# Mutational analysis of a nanobody against ribonuclease Z

The target was ribonuclease Z from Bacillota: MIIAACVDDAMGMAFNHRRQSRDVLLIRRLLQRAAGRTVWIHPDSAVLFEAQEAGSVRAAEDFLQQAGSGDICFVETAAFASWADEIEEIWLYRWNRAYPGDVFFPISLTQGWKLAEKTDFSGNSHACITEEIYKK

The starting nanobody, numbered sequentially rather than by an antibody scheme, was: QVQLQESGGGLVQPGGSLRLSCAASGSISSPYNSGWYRQVPGKERELVATILDNGNTVFADSARGRFTISRGNAKNTVYLQMNNLKPEDTAVYYCWSFELGTSLTPTWGQGTQVTVSS

In silico complex, binder last:
Amino acid sequence: MIIAACVDDAMGMAFNHRRQSRDVLLIRRLLQRAAGRTVWIHPDSAVLFEAQEAGSVRAAEDFLQQAGSGDICFVETAAFASWADEIEEIWLYRWNRAYPGDVFFPISLTQGWKLAEKTDFSGNSHACITEEIYKK
Amino acid sequence: QVQLQESGGGLVQPGGSLRLSCAASGSISSPYNSGWYRQVPGKERELVATILDNGNTVFADSARGRFTISRGNAKNTVYLQMNNLKPEDTAVYYCWSFELGTSLTPTWGQGTQVTVSS
Repeated sequence: MIIAACVDDAMGMAFNHRRQSRDVLLIRRLLQRAAGRTVWIHPDSAVLFEAQEAGSVRAAEDFLQQAGSGDICFVETAAFASWADEIEEIWLYRWNRAYPGDVFFPISLTQGWKLAEKTDFSGNSHACITEEIYKK
Repeated sequence: QVQLQESGGGLVQPGGSLRLSCAASGSISSPYNSGWYRQVPGKERELVATILDNGNTVFADSARGRFTISRGNAKNTVYLQMNNLKPEDTAVYYCWSFELGTSLTPTWGQGTQVTVSS
């Protein structure tokens, strides 16, 4: 599976049961990179994908169990650290802001991961969002 | 199970300095993020500073340039050096720690009061 996640400067993902931010252009860019591969989400994330005509998005409560090799899992608060051996790539989307956080990205990027791509793009909620692609 | 204990809070005059310490009980064998939040009664906790497992630091705008965050070498200890303190820095300061790997949520300390008043 490929893990895709949004993080703030402190590697936070959520605070007080709320996502830190959302961006339609970020989601569009994620789907373009997915290039028709299955994008798995938790049902609670479905609202983020409503503006996209993407038949490749699949929602399930147990989406991390259903994902196969090459599938993208877009995660917000789901516990995915126990799948560490199944993770092929990490697609990190950085808000370039410091937000409150009480849920954090659980994988150390300094151990066994290499930054393969780094690209800045303009979002609709943030002037600059950074896409980072990590590979083993 | 890691437990966190803050120390170094107290009463200080405006323009003064304090150094907060956060000690973790037991050994942390995994990479970890840690930092400081503060809370004024009736408001949500707000970020003060974070130090990541790679050593990178993150500061709230209100703290940038006045505060520094560091780790101790021999113990799982995190320090917050607060300089040029202002009355608006008055709050309860909480340390937190997040062990990378299997953790989902951070561990929080009980808090230490910082009061900046003439």

All structures and effects on binding described here were computed, not measured.

1. The G101Y/L104E variant was predicted to bind more strongly than the starting design, and it became the parent. In CDR3, Y101 kept the glycine's backbone hydrogen bond to target P106, added one to the backbone of target S108, and lay against target A84, I107 and S108. L104 had rested on target A79, whereas E104 only grazed target A78 and A79. The added contacts suggested position 101 as the source of the gain, but neither mutation was tested alone.

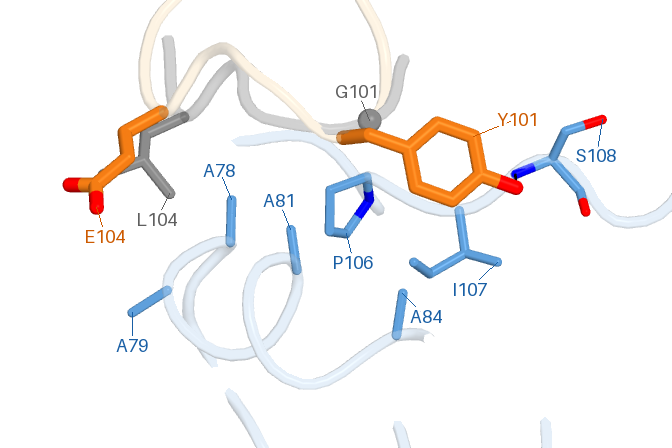
G101Y/L104E near target A78, A79, A84 and P106 to S108, with old side chains gray, new ones orange and target residues blue. In every panel, a dashed line is a polar contact in that particular model; the text follows the consensus of the predictions, so the two can differ.

2. Against the parent, E104F was modelled as the weaker binder. The phenylalanine made fuller contact with target A78 and A79 than the glutamate had, but binder D53 lost its hydrogen bond to target T110. Covering the two alanines apparently did not compensate.

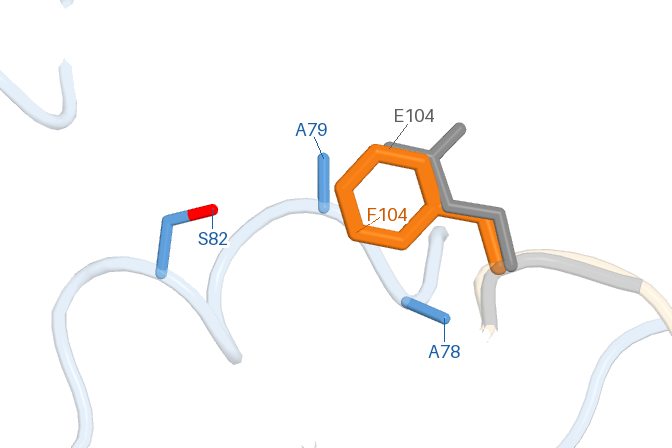
E104F beside target A78, A79 and S82.

3. For D53G, the predicted binding outlook was strongly negative. In CDR2, D53 had formed hydrogen bonds with target S108 and T110, hydroxyl-bearing residues well suited to a carboxylate. The variant could not be placed reliably on the target, suggesting that these bonds helped anchor the nanobody.

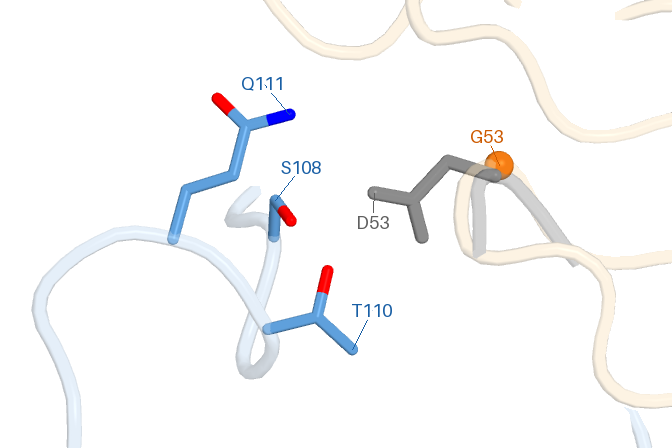
D53G laid onto the parent's pose, with target S108, T110 and Q111.

4. The computed effect of D53P/Y101V was highly unfavorable, and no dependable binding geometry emerged. Proline could not reproduce the aspartate's bonds to target S108 and T110, and valine lacked the reach of the tyrosine that had met target A84. Their contributions could not be separated.

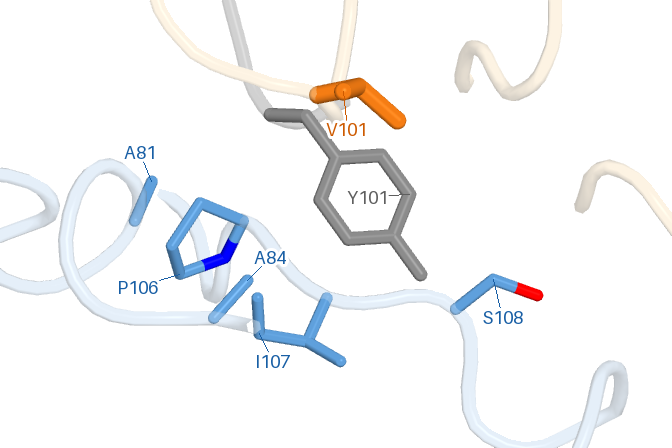
Y101V laid onto the parent's pose, with target A84 and P106 to S108.

5. L52P/Y101T was expected to lower affinity sharply. Binder L52 had only brushed target M11, but proline may have distorted CDR2 next to D53, while threonine removed the aromatic ring beside target A84 and I107. The variant's placement was too uncertain to confirm either explanation.

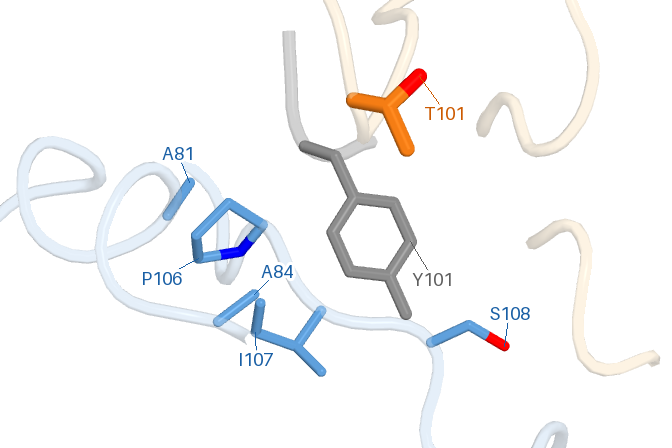
Y101T laid onto the parent's pose, with target A84 and P106 to S108.

6. V58Y/E104R made predicted binding weaker. Y58 in CDR2 lay against target D9, as the valine had, while R104 contacted target A79 and formed a hydrogen bond with target S82. These contacts did not explain the decline, which could have come from either mutation.

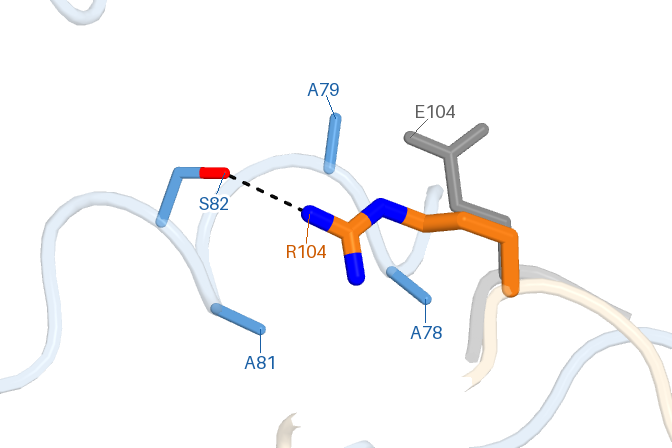
E104R with target A78, A79, A81 and S82.

7. In the model, Y101D appeared to bind more strongly than the parent, and it was carried forward. D101 gave up the tyrosine's contacts with target A84 and I107 but retained the hydrogen bonds to the backbone of target P106 and S108. The ring was therefore dispensable, and a short polar residue seemed to suit this loop. Shifts elsewhere may also have mattered: binder P31 and E44 gained contacts, while binder L47 and N54 lost some.

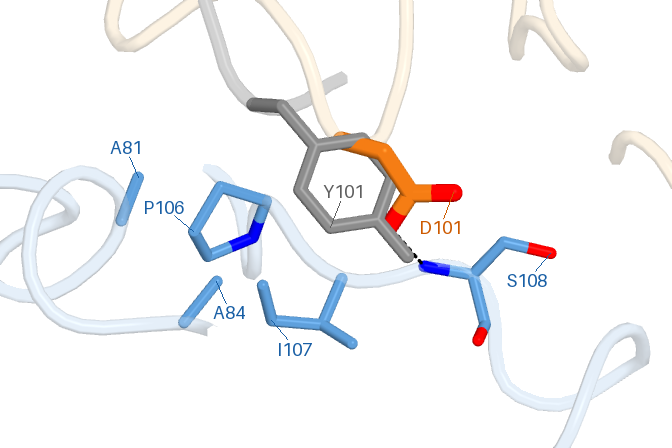
Y101D with target A84, P106, I107 and S108.

8. Relative to the new parent, W96V was predicted to be a much weaker binder. The CDR3 tryptophan had rested against target F104, whereas valine made no stable contact and the nanobody adopted a different pose. A broad aromatic surface here probably helped set its orientation.

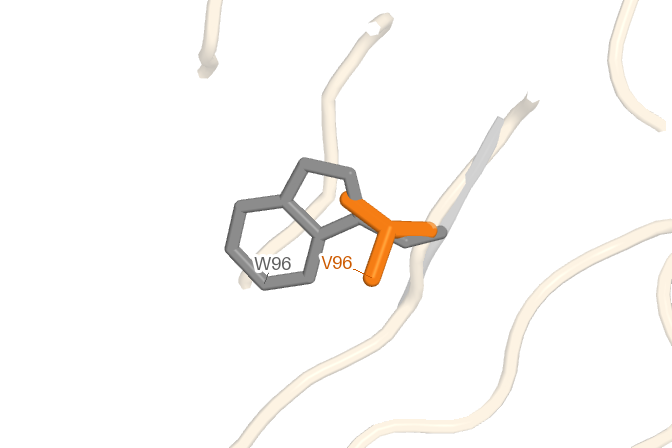
W96V, with the parent laid onto the new pose and no target residue close enough to draw.

9. The computed outlook for F98L/L100I was markedly negative. F98 had lain against target F104 and P106, but L98 merely skimmed target F104 and F105. I100 kept the leucine's contacts with target I107 and S108 while losing target P106. Both mutations thus withdrew nonpolar contact from the same proline, a plausible but shared cause of the loss. New contacts from binder E104 to target A81 and S82 did not rescue the variant.

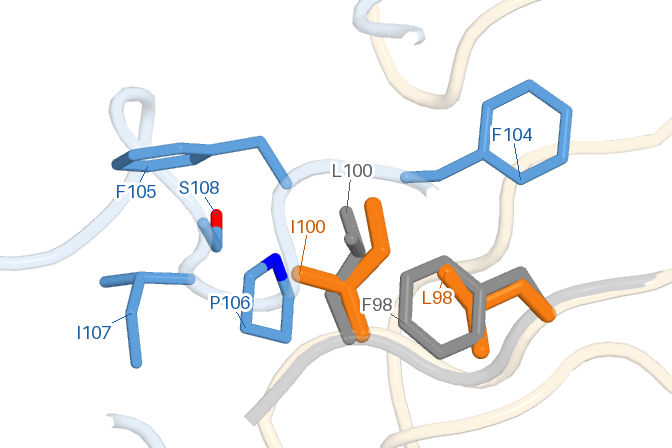
F98L/L100I along target F104 to S108.

10. T50N had an unfavorable effect on modelled binding. Both threonine and asparagine touched target A10 from CDR2, but nearby binder L52 lost its contact with target M11. The more polar amide may have been a poorer match for this nonpolar patch.

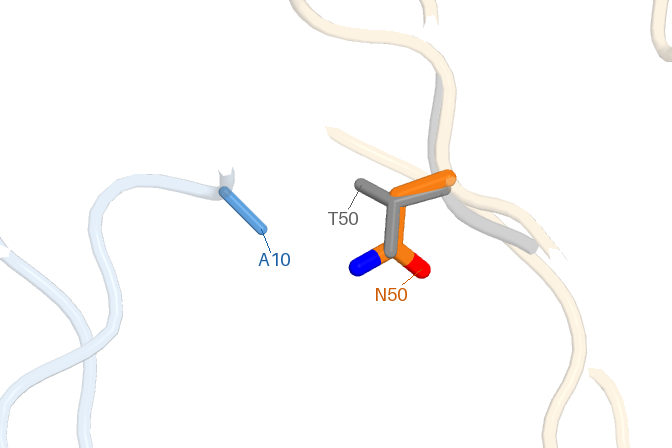
T50N beside target A10.

11. D53A was expected to reduce affinity greatly. Alanine lost the hydrogen bonds to target S108 and T110 and made no lasting contact in their place, and binder P31 parted from target S108. Since alanine lacks glycine's unusual flexibility, the two single substitutions together pointed to the missing carboxylate as the cause.

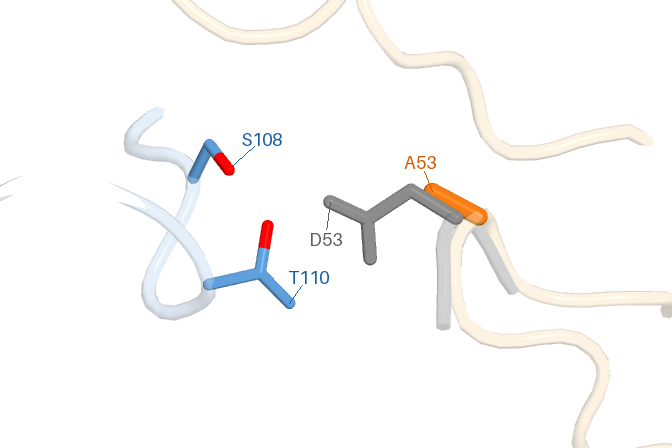
D53A with target S108 and T110.

12. L52F made predicted binding stronger, and the variant became the parent. Phenylalanine met target A10 and M11 just as leucine had, perhaps covering them more fully. In the binder framework, Y37, R45 and L47 gained contacts with target F104, F15 and A10, respectively, although hydrogen bonds from binder Y37 to target G101 and from binder E44 to target N16 were lost. Part of the benefit may have come from this resettling.

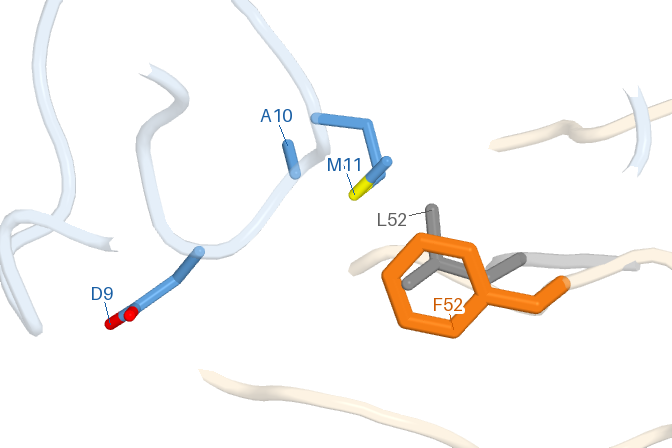
L52F with target D9, A10 and M11.

13. The F52L/E104G variant was predicted to bind far less strongly than the parent. L52 still reached target A10 and M11, but the framework contacts gained in trial 12 disappeared. Glycine also abandoned target A78 and A79, against which E104 had by then settled. Reversing a favorable mutation presumably accounted for some of the loss, leaving the share of E104G uncertain.

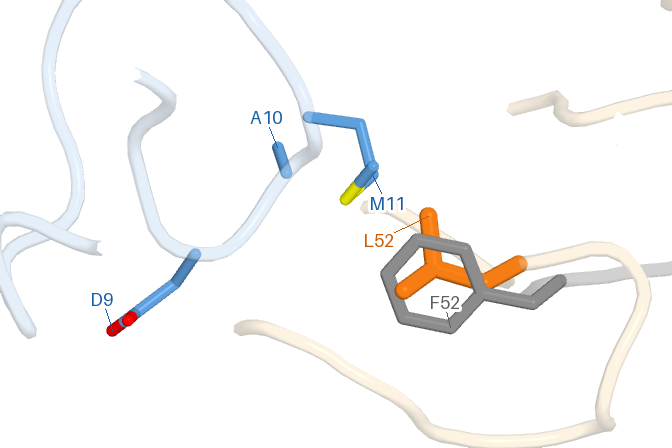
F52L with target D9, A10 and M11.

14. Compared with the parent, F52L/N54F was modelled as much the weaker binder. L52 remained on target A10 and M11, and F54 touched target T110 as the asparagine had. However, binder Y37 lost target F104, and binder L47 lost target A10 and A98. Poorer framework packing again accompanied the reversion, so the decline could not be assigned to N54F alone.

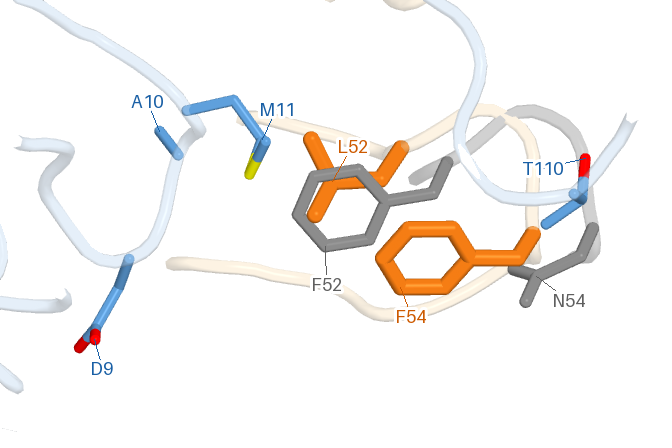
F52L/N54F with target D9, A10, M11 and T110.

15. For V58Y/P106R, the predicted outlook was very poor, and the complex had no reliable pose. Binder V58 had contacted target D9, and binder P106 in CDR3 had contacted target F104. Replacing a rigid proline with a long, charged arginine may have disturbed the packing around that ring, although V58Y, also present in the weaker variant of trial 6, was never tested alone.

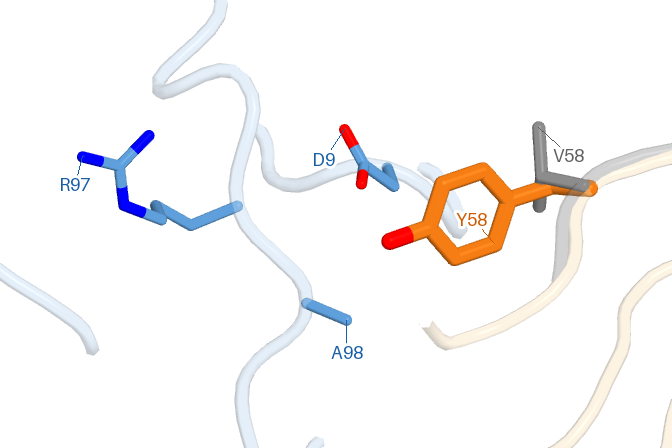
V58Y laid onto the parent's pose, with target D9, R97 and A98.

The best design came from trial 12, carried L52F/G101D/L104E relative to the start, and was predicted to bind far better than the starting nanobody: QVQLQESGGGLVQPGGSLRLSCAASGSISSPYNSGWYRQVPGKERELVATIFDNGNTVFADSARGRFTISRGNAKNTVYLQMNNLKPEDTAVYYCWSFELDTSETPTWGQGTQVTVSS

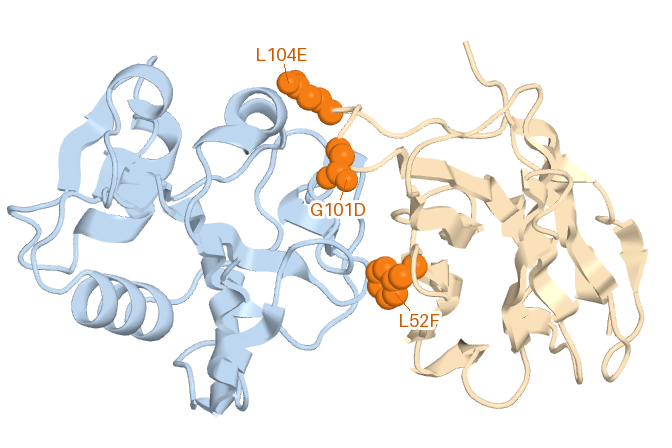
The final complex, with the target pale blue, the binder pale orange and side chains that differ from the start as orange spheres.

The predictions favored a binder that combined nonpolar packing with a few well-placed hydrogen bonds. Around target F104 and P106, they favored keeping aromatic W96 and F98 together with binder L100 and P106. At target S108 and T110, they favored the carboxylate of binder D53, while at binder position 101, which bonded to the target backbone, aspartate was preferred to tyrosine. Near target A10 and M11, phenylalanine outperformed leucine at binder position 52, and threonine outperformed asparagine at 50. The clearest changes to avoid were truncating binder D53 or W96 and, less severely, replacing binder E104 with phenylalanine. Prolines in CDR2, V58Y, N54F and arginines at binder positions 104 and 106 also appeared in variants predicted to be weaker, but only alongside other mutations.